# Editing a nanobody against a DUF4288 protein

The target is a DUF4288 domain-containing protein from Pseudomonadota.

Target sequence: MPLEQHIYEFSLYNSEVRDLIQAGERHNQLDDGWADQRYIQVRAQDEAKAKTEIERRYPERKGYVYSSVIKFDD

Starting nanobody, numbered sequentially along the chain: QVQLQESGGGLVQPGGSLRLSCAASGSISEFDAVGWYRQDPGKGRELVALIYNDGDLDYAGSVKGRFTISRDNAKNTVYLEMSSLKPEDTAVYYCNAEKMLGEGISENFWGQGTQVTVSS

Modelled complex:
Amino acid sequence: MPLEQHIYEFSLYNSEVRDLIQAGERHNQLDDGWADQRYIQVRAQDEAKAKTEIERRYPERKGYVYSSVIKFDD
Amino acid sequence: QVQLQESGGGLVQPGGSLRLSCAASGSISEFDAVGWYRQDPGKGRELVALIYNDGDLDYAGSVKGRFTISRDNAKNTVYLEMSSLKPEDTAVYYCNAEKMLGEGISENFWGQGTQVTVSS
């Protein structure tokens, strides 16, 4: 049997980018697309592990705001 | 940000056929996979069919032999040909595009959904 993995979809945006775009400016490191919700899927054994993995890439301390998480049926 | 728009849903009798279309606002060849999911009210969203950038296909077991996924890169459009439809196929069908980001992580893009209803 393969390892049990599930797909978790997080919706998130970057508040620093959103604030800058609304002010008519651009973030110096992140693209404008981060002003809008984006949908990032993570394959992991459970939601907590999925969150740990995605936070390494999109940490809340860098302005990322996590709006929801959905587990997909596989 | 690519935008996806589904069309072709509707009401059909059992045994009937429908063709779903998904028009993308940008190039679908830039995605690692494109395809279709479906969702019943109160249930999780489930895979129906995917076509990968290398041409590989993936179908849910419940639709194999009845559904055919294809794409037209020149028109930036993904199709789902549905035949031998059953009441169990009733759902909202969502177009999906996936971009792999590595390490088990991907970005996904979704359409608004189109209703397919199969009733006697």

All structures and binding effects described here came from computational prediction rather than laboratory measurement.

## Candidate 1: G104P and I105L

With G104P and I105L in place, the binder appeared in the model to match its parent, the starting nanobody. In the binder's CDR3 loop, Pro104 kept glycine's backbone hydrogen bond to target Arg43 and added packing against Val42 and Glu53. Leu105 retained isoleucine's contact with target Val42 and reached Ile40 and Ile54, while binder Leu101 also met Ile40. The extra contacts brought no clear advantage, and the parent was kept.

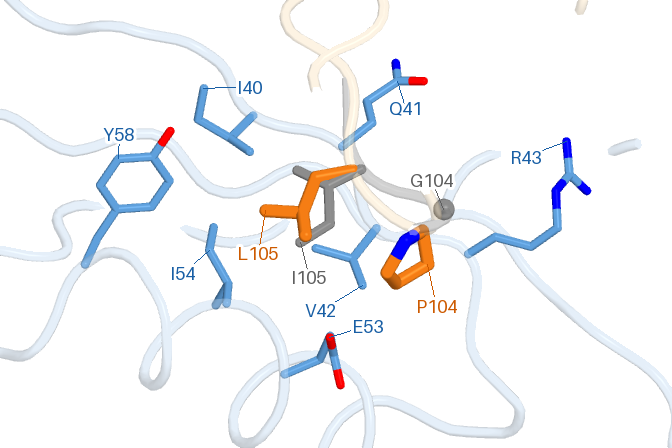
G104P and I105L near target Val42, Arg43 and Glu53, with old side chains gray, new ones orange and target residues blue. Dashes in these pictures mark polar contacts in a single prediction; the text follows the consensus of the predictions, so the two can differ.

## Candidate 2: E107D and N108S

The predicted grip of the E107D/N108S variant loosened sharply, and no reliable complex emerged. In the parent's CDR3, Glu107 formed a salt bridge with target Arg38 and lay against Ile40. Asn108 paired its backbone with target Tyr39, and both hydrogen-bonded to and rested on Gln41. Shorter side chains may have fallen short of these partners, though either edit could have been responsible.

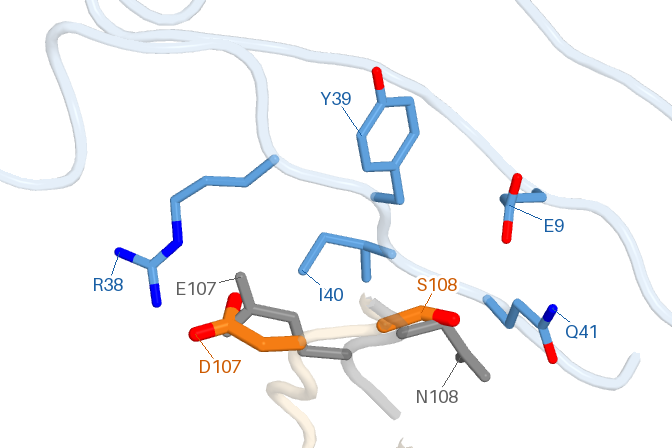
E107D and N108S overlaid on the parent's pose, near target Arg38, Tyr39 and Gln41.

## Candidate 3: E98R

Applied to this binder, E98R was predicted to be highly detrimental to binding. Glu98, in CDR3, had only grazed target Gln41, yet the arginine variant could not be placed with confidence. So faint a contact explained little, although a new positive charge near target Arg43 may have been unfavorable.

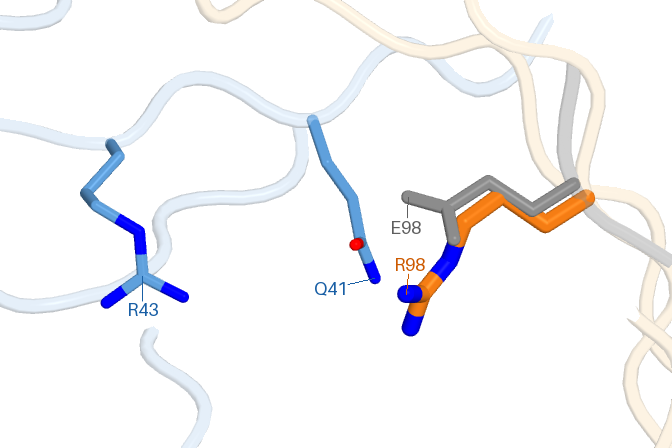
E98R with target Gln41 and Arg43.

## Candidate 4: E107D

E107D alone rendered the binder far less potent in the prediction, leaving its position on the target uncertain. Aspartate keeps glutamate's charge but is one methylene shorter. This suggested that binder position 107 needed length to reach target Arg38 while covering Ile40. The edit was also sufficient to account for candidate 2.

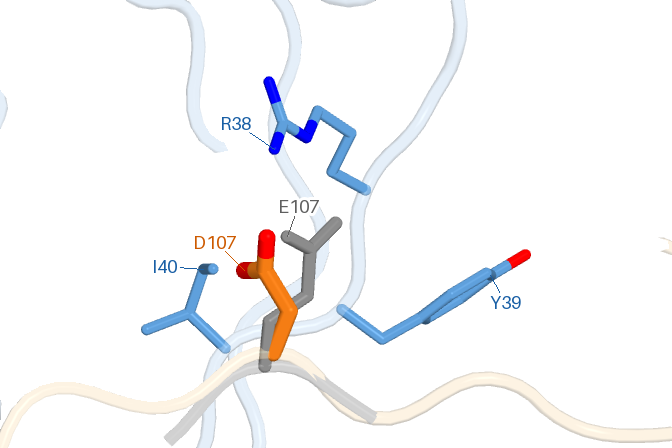
E107D overlaid on the parent's pose, beside target Arg38 and Ile40.

## Candidate 5: S106Y

When S106Y was modeled, the complex was destabilized. Like the serine it replaced in CDR3, Tyr106 formed a backbone hydrogen bond with target Gln41, and its ring added no contact. Binder Leu101 gained packing on target Ile40, and binder Asn108 a hydrogen bond to target Glu9. These gains did not explain the decline, so the cost may have lain in accommodating the ring.

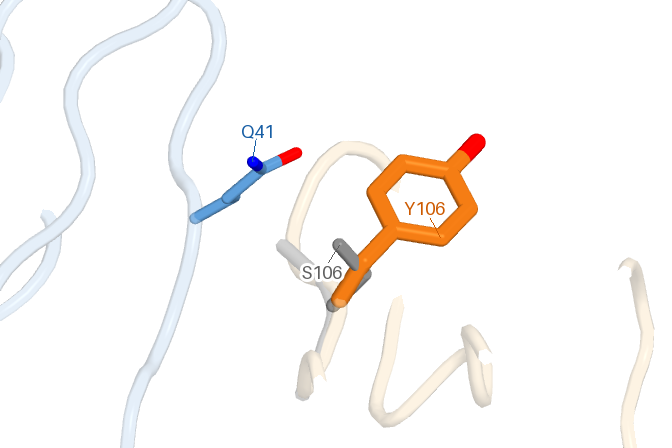
S106Y beside target Gln41.

## Candidate 6: I105T and S106V

With I105T and S106V in place, the binder was predicted to underperform the parent badly, with no dependable binding arrangement. Binder Ile105 had rested on target Val42, and Ser106 had paired with the backbone of Gln41. Threonine offers less hydrophobic surface and valine adds a branch beside the backbone, but their effects could not be separated.

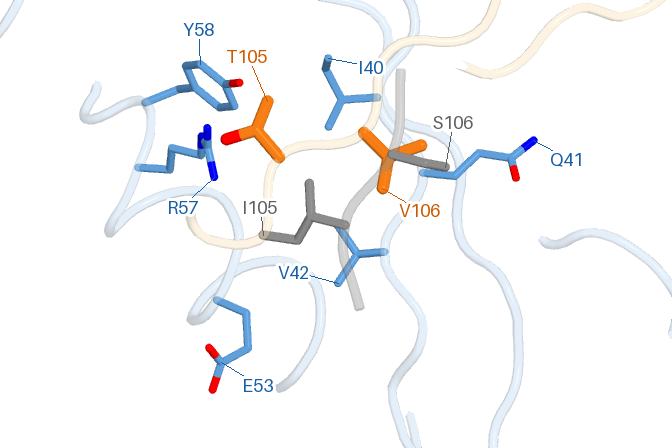
I105T and S106V overlaid on the parent's pose, near target Gln41 and Val42.

## Candidate 7: N108D

The computed grip of the N108D variant loosened greatly, and its placement became unreliable. Aspartate resembles asparagine in shape, but carries a negative charge and normally cannot donate a side-chain hydrogen bond. It may therefore have suited target Gln41 poorly, or been repelled by nearby target Glu9.

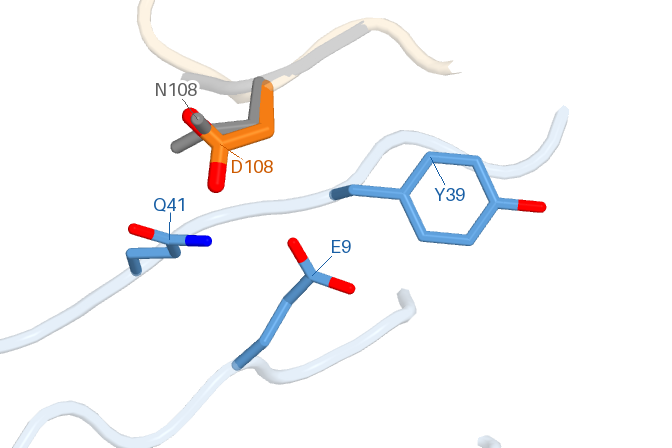
N108D overlaid on the parent's pose, with target Glu9, Tyr39 and Gln41.

## Candidate 8: L101Y and E107M

Applied together, L101Y and E107M were predicted to be very harmful to binding, and no convincing complex was found. In the parent's CDR3, the backbone of Leu101 had hydrogen-bonded to Arg57 in a target helix. Methionine at binder position 107 offered length but no charge to pair with target Arg38. That loss was a plausible cause, though Tyr101 may have contributed.

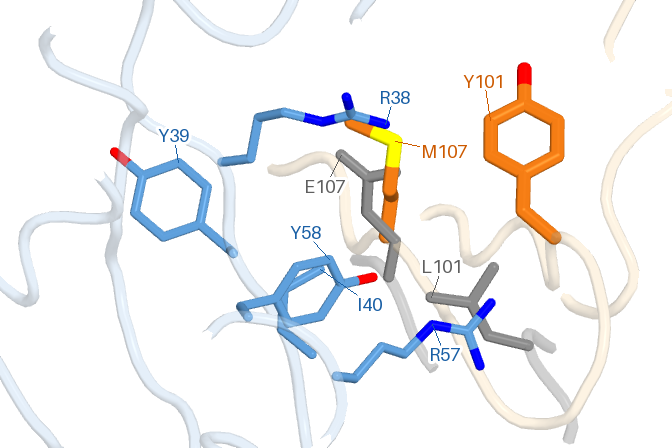
L101Y and E107M overlaid on the parent's pose, near target Arg38, Ile40 and Arg57.

## Candidate 9: G104N and S106M

G104N and S106M rendered the binder much less potent in the model, with no trustworthy orientation on the target. Binder Gly104 and Ser106 had made backbone hydrogen bonds to Arg43 and Gln41, along one target strand. Added bulk might have disturbed this pairing, but the candidate could not show at which position.

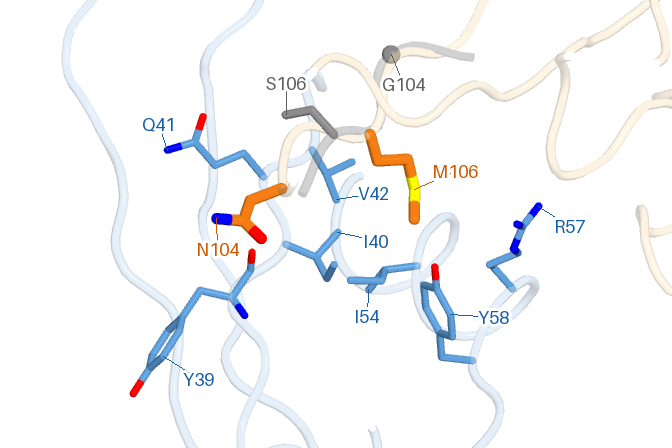
G104N and S106M near target Ile40, Gln41 and Val42.

## Candidate 10: V34M

When V34M was modeled, the complex was essentially unaffected. Neither valine nor methionine at this CDR1 position made steady contact with the target, consistent with a tolerated edit away from the interface. The parent was retained.

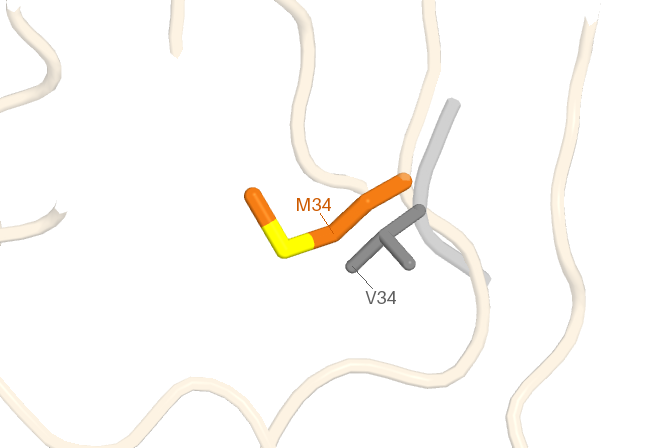
V34M, with no target residue close enough to be drawn.

## Candidate 11: E98G and N108L

With E98G and N108L in place, the binder was expected to underperform the parent. Leu108 preserved the backbone bond to target Tyr39 and the packing on Gln41, but its nonpolar side chain gave up the hydrogen bond to Gln41. Gly98 lost glutamate's faint contact with that residue, and the binder's framework Arg45 no longer packed against target Phe72. Any of these losses could have mattered.

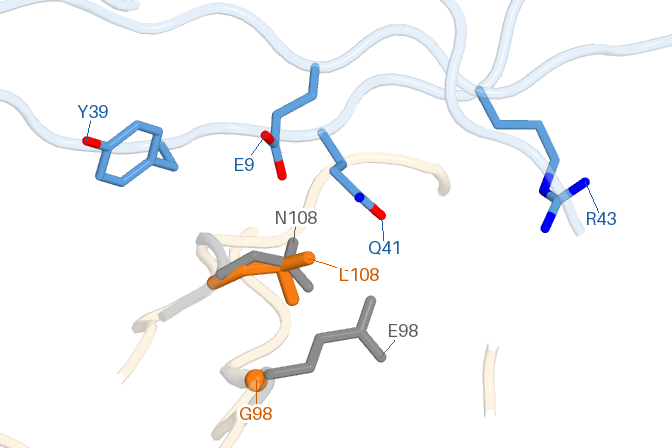
E98G and N108L near target Tyr39, Gln41 and Arg43.

## Candidate 12: S106Q

The modeled grip of the S106Q variant loosened severely, and no binding arrangement was well supported. Binder Ser106 had engaged target Gln41 through its backbone, which glutamine could in principle also do. Taken with S106Y, this suggested that larger side chains fitted poorly here, even polar ones.

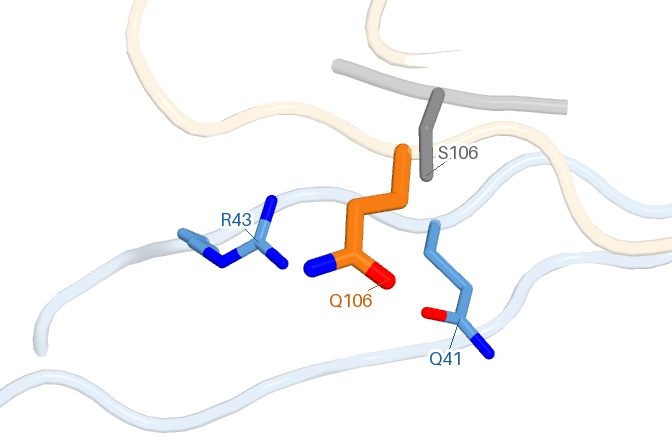
S106Q overlaid on the parent's pose, with target Gln41 and Arg43.

## Candidate 13: S106G and N108S

In this binder, S106G with N108S was predicted to be strongly detrimental, leaving the complex poorly defined. Glycine may have loosened the backbone that paired with target Gln41, while serine may have been too short to reproduce asparagine's contacts with the same residue. Neither edit was tested alone.

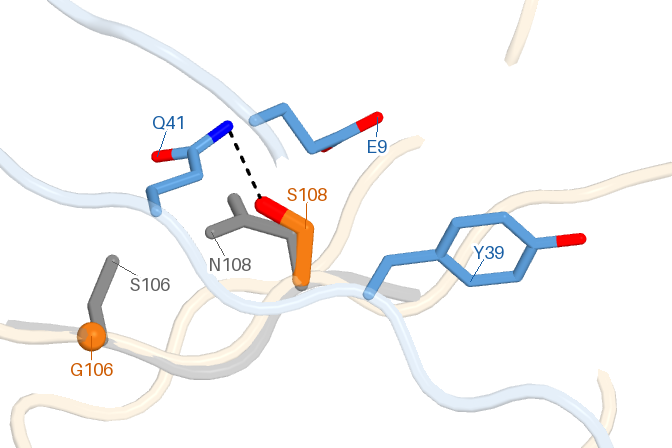
S106G and N108S with target Glu9, Tyr39 and Gln41.

## Candidate 14: E98Y and N108L

E98Y and N108L made the binder far less potent by prediction. As in candidate 11, Leu108 kept its backbone bond to target Tyr39 and its packing on Gln41, but lost the hydrogen bond to Gln41. Tyr98, like glutamate, only brushed that residue. The steeper decline suggested that tyrosine suited binder position 98 less well than glycine alongside Leu108, although its contacts did not show why.

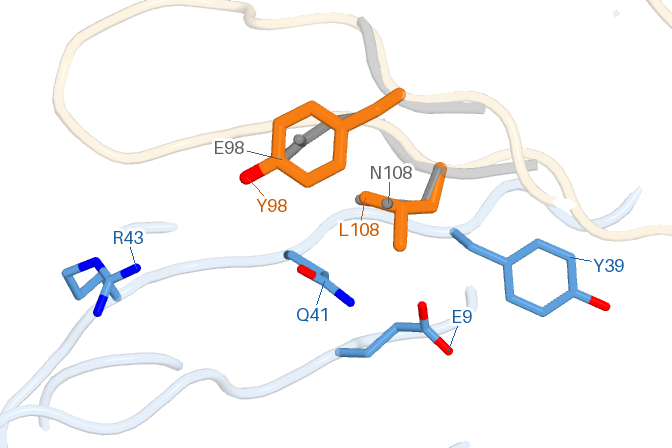
E98Y and N108L near target Tyr39, Gln41 and Arg43.

## Candidate 15: N108H

When N108H was modeled, the complex was stabilized, and this candidate became the parent. His108 kept asparagine's backbone bond to target Tyr39, along with both the hydrogen bond and the packing at Gln41. The unchanged contacts did not explain the gain. Histidine's ring may have offered a broader packing surface while still donating a hydrogen bond, which leucine and aspartate could not.

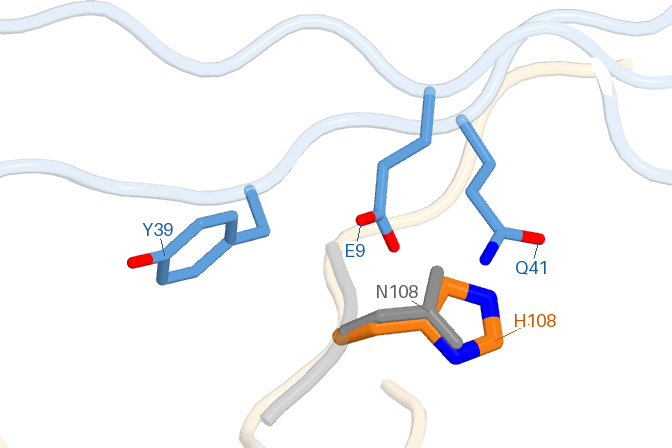
N108H with target Glu9, Tyr39 and Gln41.

## Candidate 16: Y52A and G102S

With Y52A and G102S in place, the binder was predicted to outbind its parent, and both edits were carried forward. Position 52, in CDR2, made no steady target contact as tyrosine or alanine. In CDR3, Ser102 lightly touched target Arg57, where glycine had made no lasting contact. Serine may have steadied the loop, but the contacts explained little and neither edit could be credited alone.

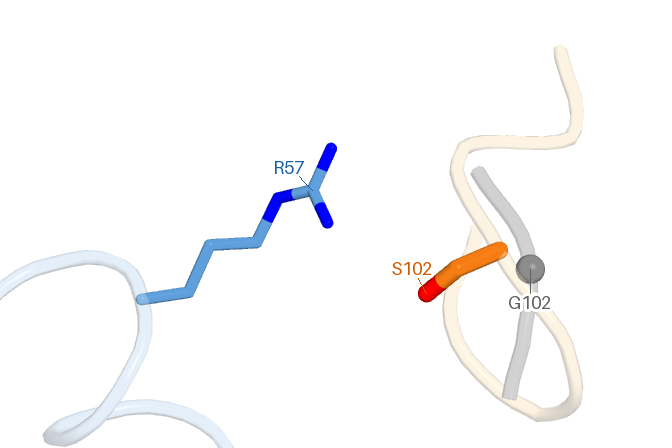
G102S beside target Arg57.

## Candidate 17: E107L and H108Y

The predicted grip of the E107L/H108Y variant loosened drastically, with no credible placement on the target. Leucine could not reproduce the salt bridge from binder Glu107 to target Arg38, and tyrosine was bulkier than the histidine that had fitted against target Gln41. The result agreed with earlier replacements of Glu107, but left the effect of Tyr108 unresolved.

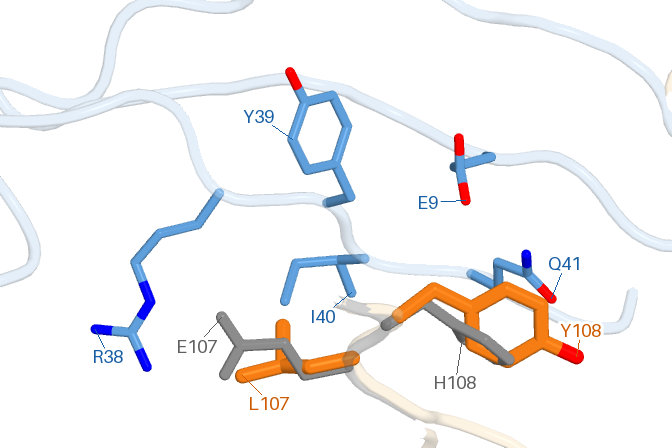
E107L and H108Y overlaid on the parent's pose, near target Arg38, Tyr39 and Gln41.

## Candidate 18: E98M and G104N

Applied to the parent, E98M and G104N were predicted to benefit binding, and both were kept. Binder position 98 had no steady target contact before or after. Asn104 retained glycine's backbone bond to target Arg43 and added another hydrogen bond and packing there. These contacts offered a plausible explanation, though Met98 may also have helped. G104N had accompanied a large decline in candidate 9, which now pointed toward S106M or the different parent as the cause.

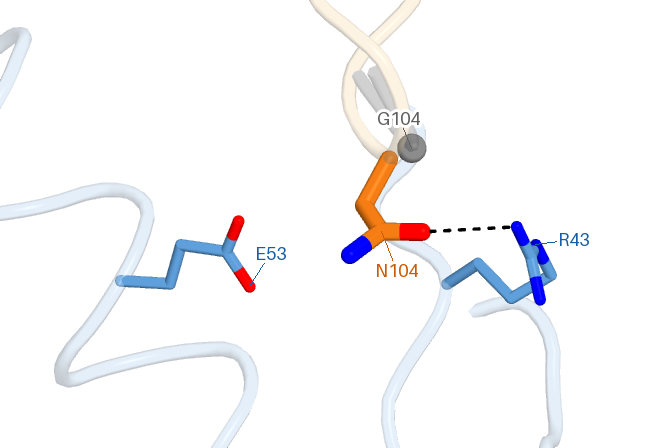
G104N with target Arg43 and Glu53.

## The final design and what the target favors

Candidate 18 was the best design overall. It carried Y52A, E98M, G102S, G104N and N108H, had a confidently modeled interface, and was predicted to bind far better than the starting nanobody.

Final sequence: QVQLQESGGGLVQPGGSLRLSCAASGSISEFDAVGWYRQDPGKGRELVALIANDGDLDYAGSVKGRFTISRDNAKNTVYLEMSSLKPEDTAVYYCNAMKMLSENISEHFWGQGTQVTVSS

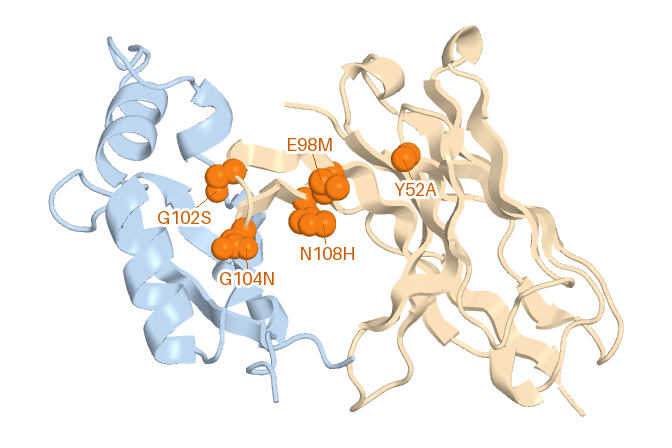
The final complex, with the target pale blue, the binder pale orange and side chains that differ from the start as orange spheres.

The predictions favored a CDR3 running alongside the target strand from Arg38 to Arg43, with binder positions 104, 106 and 108 making backbone hydrogen bonds to Arg43, Gln41 and Tyr39. Around this segment, binder Leu101 packed against target Arg57, and framework Tyr37, Arg45 and Trp110 gathered on target Phe72. Trp110 also rested on target Tyr39 and hydrogen-bonded to Glu9. These framework residues were never varied.

The preferred binder side chains were a long, acidic glutamate at 107 for target Arg38 and Ile40, a small serine at 106, and histidine at 108 to bond with and pack against target Gln41. With less certainty, since these positions changed only in pairs, the predictions supported hydrophobic isoleucine or leucine at 105 for target Val42, and polar asparagine at 104 for Arg43. They argued against shortening or neutralizing Glu107, enlarging Ser106, placing aspartate or probably leucine at 108, and introducing arginine or probably tyrosine at 98.